Mutational analysis of a minibinder against an unannotated Actinomycetes protein

A cysteine on a largely hydrophobic helix face lay in the middle of the binding site, with two target strands nearby available for backbone pairing. The target was an unannotated protein from an Actinomycetes bacterium, possibly a single domain of it, and the binder was an 87-residue miniprotein. All structures and effects on binding described here were computed, and none was measured.

Target sequence: MSWYRVKEDFGDDQLMHRCALAYLSDDLPTGAVIRGVPELRERWNQENAFFSASLDHTIWFHRDIDSSQWHLYEMNCHAYINGRGLAFGYVFSQDGTHVATVAQETLVRLREQ

Starting binder sequence: GVVVRVRLEDGRYKGVLELDDDGRAVVDLDGEEFIIFKAEGNVMRIYSLTEEELERAEEDEELRKKVRAIELLFKFFAKRVEVERVN

Here is the predicted structure of the unmutated complex.
Amino acid sequence: MSWYRVKEDFGDDQLMHRCALAYLSDDLPTGAVIRGVPELRERWNQENAFFSASLDHTIWFHRDIDSSQWHLYEMNCHAYINGRGLAFGYVFSQDGTHVATVAQETLVRLREQ
Amino acid sequence: GVVVRVRLEDGRYKGVLELDDDGRAVVDLDGEEFIIFKAEGNVMRIYSLTEEELERAEEDEELRKKVRAIELLFKFFAKRVEVERVN
């Protein structure tokens, strides 16, 4: 889990705040899959060990957000099958409110050799 | 219609982020538009490349341009993000 914020204040532009959260939430699932799968985790420090890419990414917003404030991002691996990881996550505001839920299917494959 | 415009630059390419009142976040790169995020109510999706498109991306000019559009937008946000580790 880590706290993130965007330094720029987008003011009244709720779509811009949501885009910032979408960006942040898209950057984290690959790491969660690698940490959650023993055969991937043991290769974490190997140079060029993985080919990875986001395939699908969906965010459910439960509240309006201010992306310039700190939010806590929690991402967990829920499945890894045939080189595809499913990560599921939660985003919380500083007062502990669950503001968004995230699901991503991500490609994570070990490179040969 | 377009509600917000933001200039995007990364030293190699220039583009414009356009947010519209239909919930789309679109990157205009050299007159070609790519939808990157779309919200429908409280649900938002990122429009990325499929696995098949990823395999073709270096050889397909349209897919290369989409990748550049995504990179421009993500660099805009990446430059503005702070992180603090949970103890």

In the starting model, binder strand 5 paired with the target strand running from His57 to Phe61, and binder strand 6 paired with the target's N-terminal strand. The binder's Phe37, Met44, Ile46, Phe74, Phe77 and Val81 covered the target helix around Cys19, Ala22 and Tyr23. Each round mutated the best binder so far, called the baseline, and was judged against it.

Round 1 combined E51D, F77D and V81Q and was predicted to be strongly deleterious. The variant could not be placed reliably on the target. In the baseline, Glu51 of helix 1 formed salt bridges with target Arg84 and Arg109, Phe77 of helix 2 lay against target Phe10, Cys19, Ala20 and Tyr23, and Val81 met target Tyr23 and Leu24. Polar groups probably suited that hydrophobic surface poorly, and a shorter acid may not have reached the arginines, but the effects could not be separated.

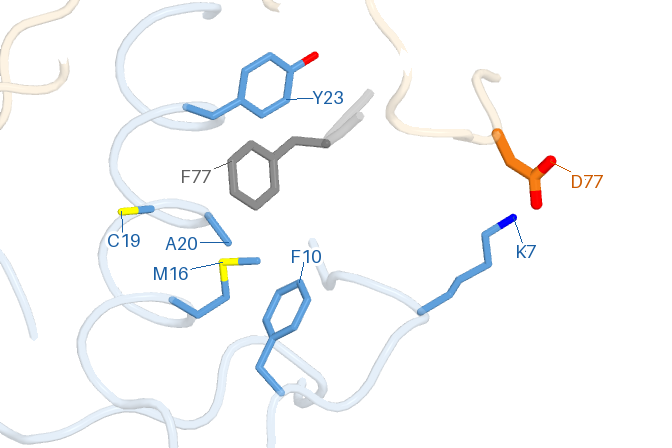
F77D in the variant laid onto the earlier pose, with the old side chain gray, the new one orange and target residues, including Phe10, Cys19 and Tyr23, blue. These views use one predicted model apiece and draw its polar contacts as dashes; the description keeps to bonds found in a majority of the models.

In round 2, V43Y was predicted to be deleterious. Val43, on binder strand 5, rested against target Trp60. The tyrosine kept that contact and also reached target Thr58, while binder Val86 lost its contact with target Trp3. The local contacts did not explain the decline, although a large ring may be harder to accommodate beside the paired strands.

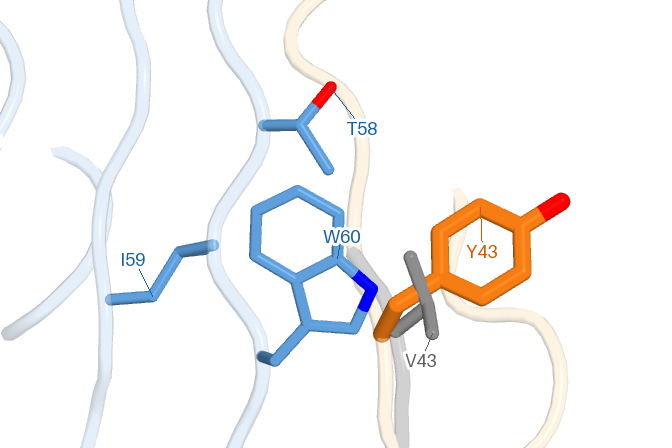
V43Y beside target Thr58, Ile59 and Trp60.

T50S, in round 3, was predicted to be neutral. Threonine and serine at this loop position both only grazed target Leu55, so removing a methyl group changed little. Binder Val86 again parted from target Trp3, which suggested that this contact mattered little. The starting design remained the baseline.

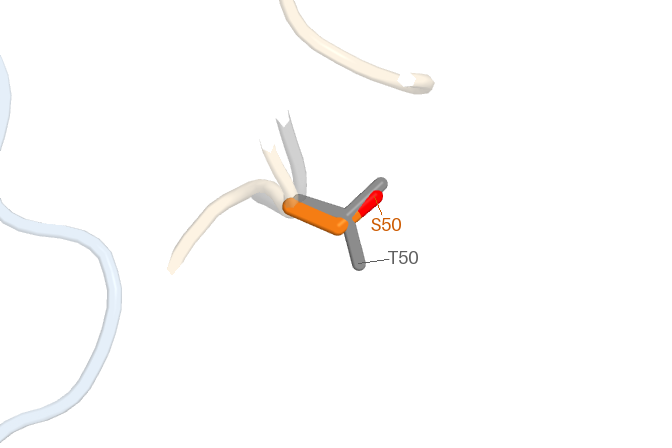
T50S, with no target residue near enough to be drawn.

Round 4 introduced E84R, which was predicted to be beneficial. On binder strand 6, the arginine did what the glutamate had done, forming a backbone hydrogen bond with target Trp3 and lying against target Trp70. The contacts therefore did not account for the gain. One possibility is that a positively charged guanidinium group is a better neighbour for a tryptophan ring than a carboxylate is. E84R was carried forward.

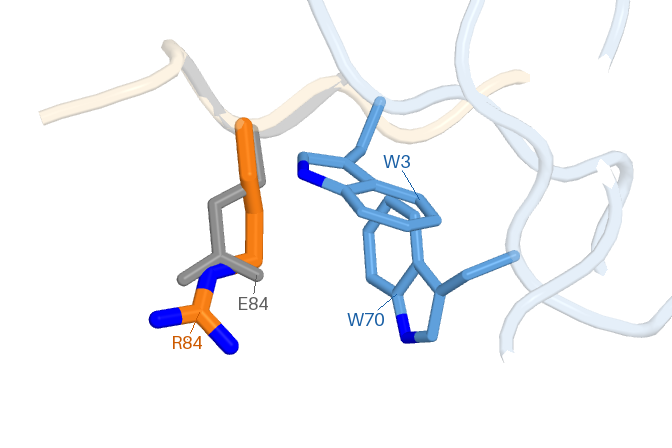
E84R with target Trp3 and Trp70.

The prediction for M44I, S48H and F76Y together, in round 5, was strongly deleterious. On binder strand 5, Ile44 lost the methionine's contact with target Cys19 and gained packing against Ala22 and Ile59. In the following loop, His48 replaced a hydrogen bond to the backbone of target Ser54 with one to Asp26. On helix 2, Tyr76 gave up target Phe10 and Met16 for a hydrogen bond to Glu8. The backbone of binder Gly41 also lost its bond to target Arg18. This round alone could not assign the cost.

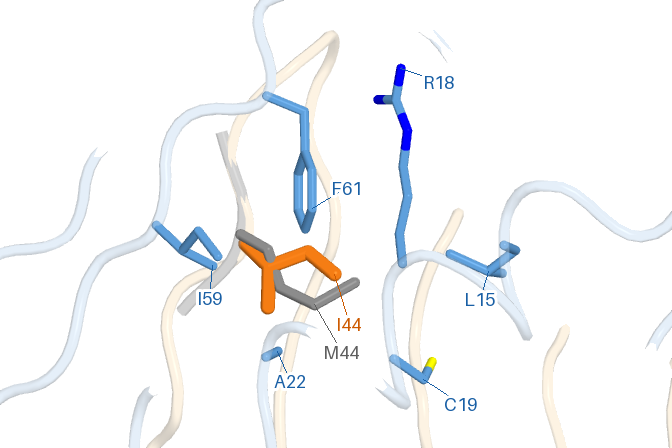
M44I among target Arg18, Cys19, Ala22, Ile59 and Phe61.

Round 6 tested M44I alone, and it too was predicted to be strongly deleterious. Met44 had reached target Arg18, Cys19 and Phe61, where the helix meets the strand. Isoleucine preserved the backbone bond to target Ile59 but again shifted from Cys19 to Ala22, and the bond from binder Gly41 to target Arg18 disappeared. New contacts elsewhere, such as binder Phe37 with target Tyr23, did not compensate. A side chain branched next to the backbone may fit this groove poorly, and M44I could have sufficed for the result of round 5.

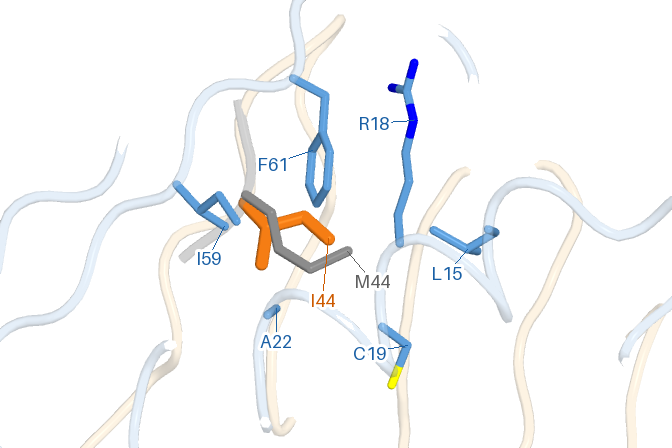
M44I with target Leu15, Arg18, Cys19, Ala22 and Phe61.

In round 7, I36V and A39Q accompanied M44I, and the set was predicted to be deleterious. Ile44 behaved as before. On binder strand 4, Val36 only brushed target Tyr23, whereas Gln39 extended along target Leu15 and hydrogen bonded to Arg18, which the alanine had not done. The penalty was smaller than for M44I alone. The glutamine may have made up for the lost Gly41 bond to the same arginine, but it was not tested apart from I36V.

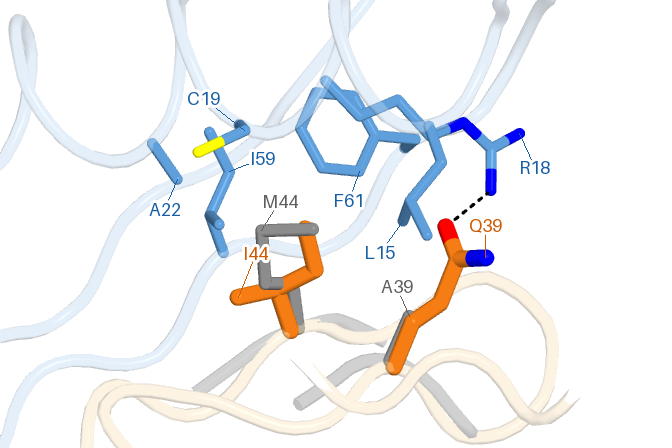
M44I and A39Q near target Leu15, Arg18, Cys19 and Phe61.

V81A was predicted to be strongly deleterious in round 8. Val81, on binder strand 6, sat against target Leu24, and alanine still touched that residue with a much smaller surface. Other contacts rearranged: binder Ile46 moved from target Asp26 to Tyr23, and binder Leu17 left target Met16. The valine's methyl groups probably filled space that helped seat the binder on the helix.

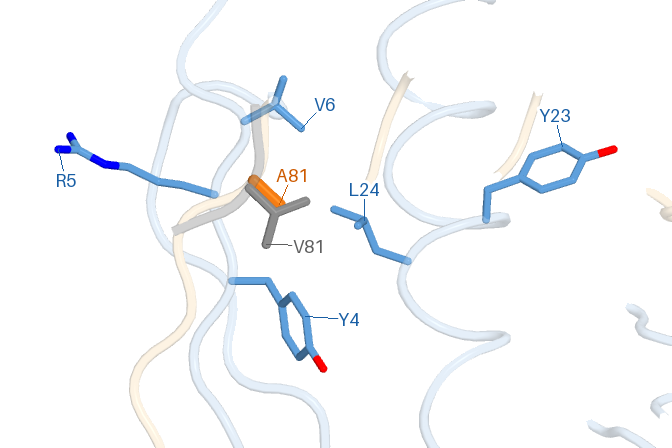
V81A beside target Tyr4, Tyr23 and Leu24.

Round 9 made the mutation M44L, with a neutral predicted effect, and methionine was retained. Like isoleucine, leucine exchanged target Cys19 for Ala22 while keeping Arg18, Phe61 and the backbone bond to Ile59. Loss of the cysteine contact was thus unlikely to explain the isoleucine penalty. Shape was the more plausible cause, since leucine branches one carbon farther from the backbone and methionine does not branch at all.

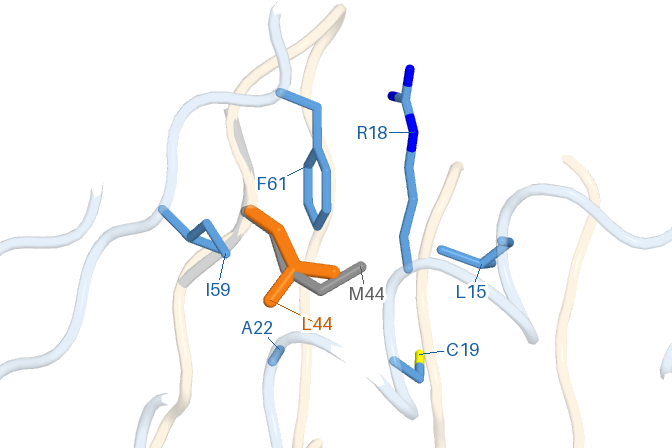
M44L among target Arg18, Cys19, Ala22, Ile59 and Phe61.

R45Y, in round 10, was also predicted to be neutral and was not adopted. Arg45, on binder strand 5, had formed a salt bridge with target Asp56 and a hydrogen bond with Thr58. Tyrosine simply lay against Thr58. Either the polar interactions contributed little, or the ring's packing roughly replaced them.

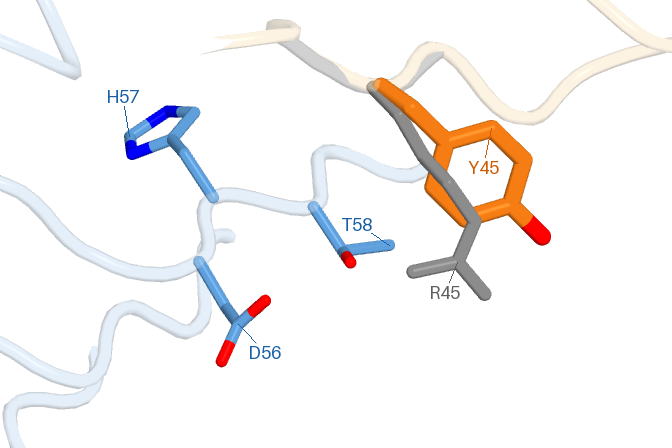
R45Y opposite target Asp56, His57 and Thr58.

Round 11 combined V4K, E40D and S48H, a set predicted to be beneficial. On binder strand 1, Lys4 formed a salt bridge with target Asp13, which valine had scarcely reached. Binder position 40 made no lasting target contact with either acid. His48 gave up the serine's bond to the backbone of target Ser54, but hydrogen bonded to Asp26 and packed against Ser54 and Leu55. Lys4 and His48 each supplied a partner for a target carboxylate and were the likelier contributors, though neither was isolated. All three mutations joined E84R in the baseline.

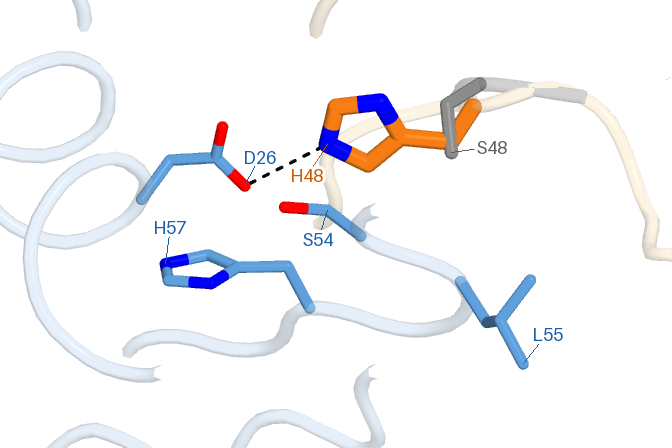
S48H with target Asp26, Ser54, Leu55 and His57.

In round 12, V43A, F74R and F76K were together predicted to be deleterious. Binder Ala43 retained only a marginal contact with target Trp60. On helix 2, Arg74 traded the phenylalanine's packing against target Tyr23 and Asp26 for a salt bridge with Asp27, and Lys76 traded target Phe10 and Met16 for a salt bridge with Glu8. Binder Leu17 and Leu19 also came away from target Met16. The new charge pairs apparently did not repay the combined loss of hydrophobic packing.

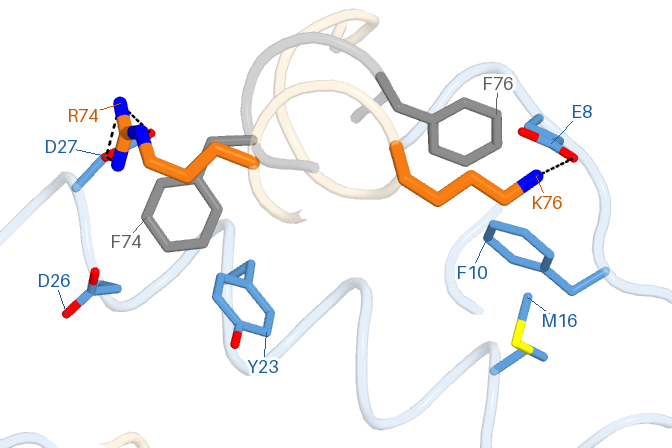
F74R and F76K near target Glu8, Phe10, Met16, Tyr23, Asp26 and Asp27.

L49V, F77K and V83P, in round 13, were predicted to be strongly deleterious. None of the new side chains held a stable target contact. Binder Phe77 had covered target Phe10, Met16, Cys19, Ala20 and Tyr23, Val83 had rested on target Tyr4, and Leu49 had been peripheral. The binder shifted, and its Glu51 lost the salt bridges to target Arg84 and Arg109. Lysine is poorly suited to a hydrophobic patch, and proline can disrupt a strand, so either could have driven the change.

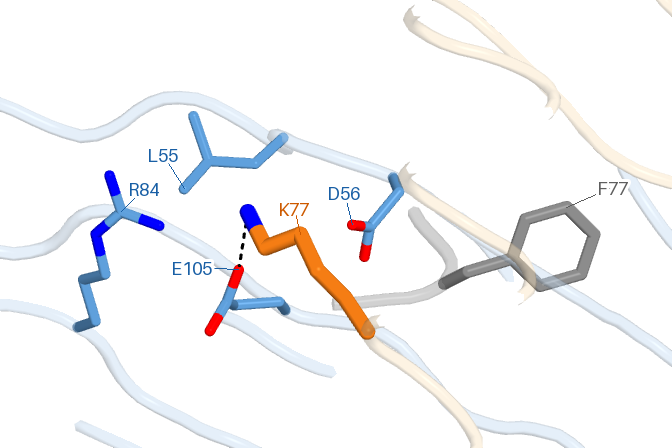
F77K with the earlier binder laid onto the variant's pose, showing target Leu55, Asp56, Arg84 and Glu105.

Round 14 introduced F37E, R45E and I46E, and the prediction was again strongly deleterious. No dependable binding arrangement emerged. In the baseline, Phe37 covered target Cys19 and Ala22, Arg45 hydrogen bonded to target Thr58, and Ile46 met target Ala22, Asp26 and His57 while pairing with the His57 backbone. The glutamates would probably have buried charge against the helix and brought it close to target Asp26 and Asp56. Their individual costs were not resolved.

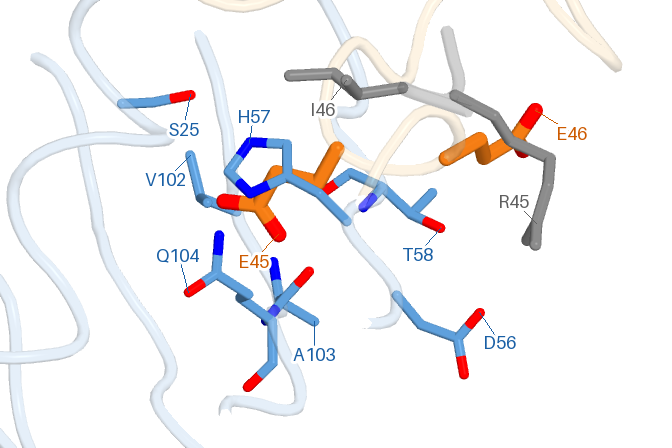
I46E and R45E in the variant laid onto the earlier pose, near target Ser25, Asp56, His57 and Thr58.

The single mutation L73V was predicted to be deleterious in round 15. Leu73, on binder helix 2, had no persistent target contact, whereas valine touched target Tyr23. Elsewhere, binder Lys4 and Val6 replaced Leu17 and Leu19 against target Met16, and binder Phe37 lost target Ala22. The leucine may have supported the binder's own packing, and valine is less favorable in a helix, but the contacts did not establish a cause.

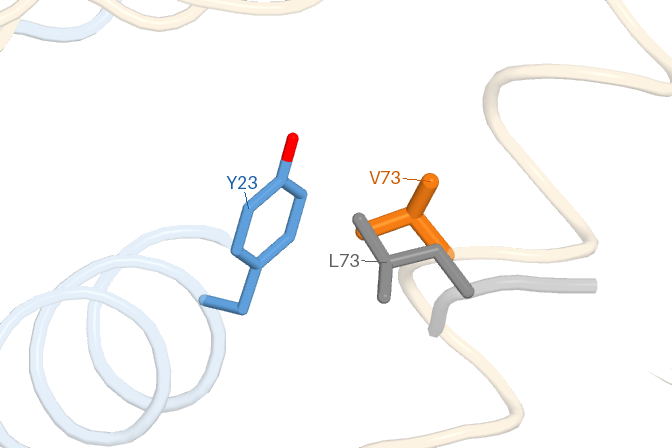
L73V next to target Tyr23.

In round 16, the combination of R45A, R80Y and V86I was predicted to be strongly deleterious. Binder Ala45 could not keep the hydrogen bond to target Thr58. Tyr80, at the end of helix 2, preserved the backbone bond to target Lys7 and lay against Lys7 and Glu8, but the salt bridge to Glu8 was gone. Near the binder's C terminus, Ile86 added target Trp3 and Leu72 to its contact with Met1. Binder Leu17 and Leu19 again left target Met16. Lost polar interactions and altered packing may have outweighed the added surface, with no single mutation shown to be responsible.

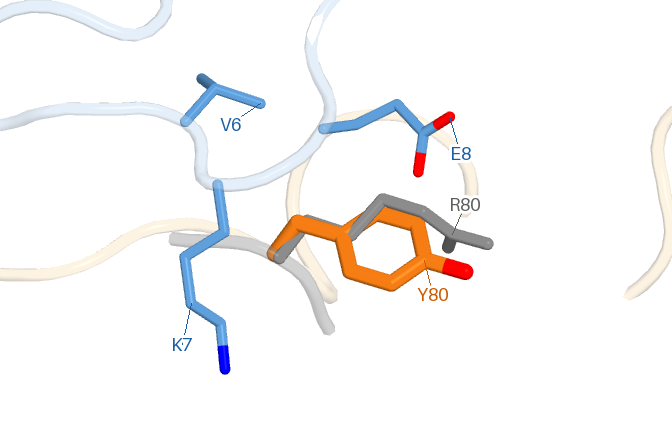
R80Y alongside target Val6, Lys7 and Glu8.

Round 17 applied M44I to the updated baseline, where it was still predicted to be strongly deleterious. This time isoleucine kept the methionine's partners, target Arg18, Cys19, Ile59 and Phe61, and the only loss was between binder Phe37 and target Ala22. The contacts offered little explanation for so large an effect, which was consistent with a problem of side-chain shape.

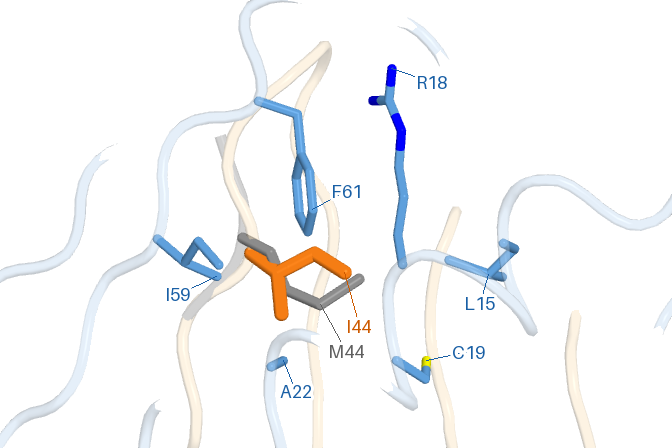
M44I surrounded by target Arg18, Cys19, Ala22, Ile59 and Phe61.

For F74K, in round 18, the predicted effect was deleterious. The lysine on binder helix 2 still touched target Tyr23 and formed salt bridges with Asp26 and Asp27. Among other shifts, binder Met44 lost target Phe61 and binder Phe37 lost target Ala22. As with the arginine in round 12, pairing with the nearby acids seemed a poor substitute for an aromatic ring against the tyrosine.

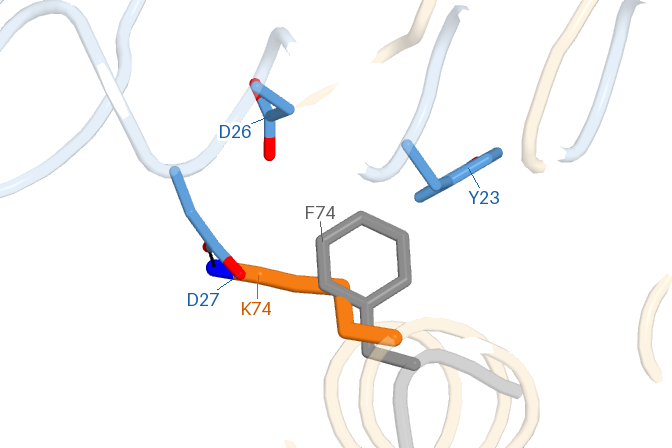
F74K with target Tyr23, Asp26 and Asp27.

The best design overall was the baseline established in round 11, which carried V4K, E40D, S48H and E84R. It was predicted to improve on the starting binder, and its interface was modelled with confidence.

Final binder sequence: GVVKRVRLEDGRYKGVLELDDDGRAVVDLDGEEFIIFKADGNVMRIYHLTEEELERAEEDEELRKKVRAIELLFKFFAKRVEVRRVN

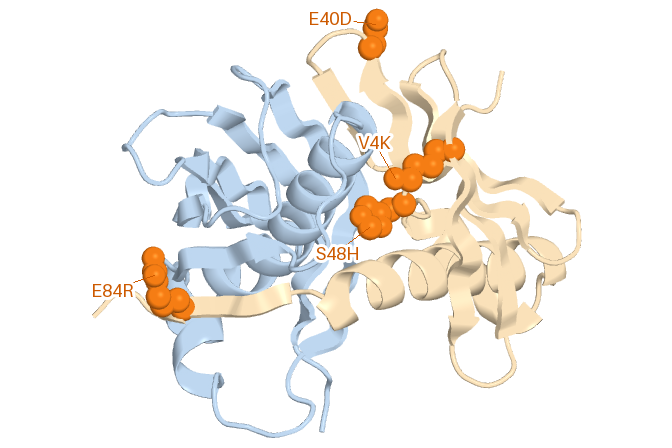
The whole final complex, with the target pale blue, the binder pale orange and the side chains that differ from the start shown as orange spheres.

The predictions favored a binder that paired its backbone with both target strands and covered the target helix with hydrophobic side chains. Single mutations supported methionine or leucine at binder position 44, valine over alanine at 81, phenylalanine over lysine at 74, valine over tyrosine at 43 and leucine over valine at 73. Binder Phe37, Ile46, Phe76 and Phe77 completed the hydrophobic surface, although the evidence for them came only from combined mutations. Around that surface, the models favored arginine at 84 beside target Trp70 and, as part of one set, lysine at 4 and histidine at 48 facing target Asp13 and Asp26. Serine at 50 and tyrosine at 45 were tolerated. The predictions argued against isoleucine at 44 and against replacing the central hydrophobic residues with charged ones, even where a new salt bridge could form.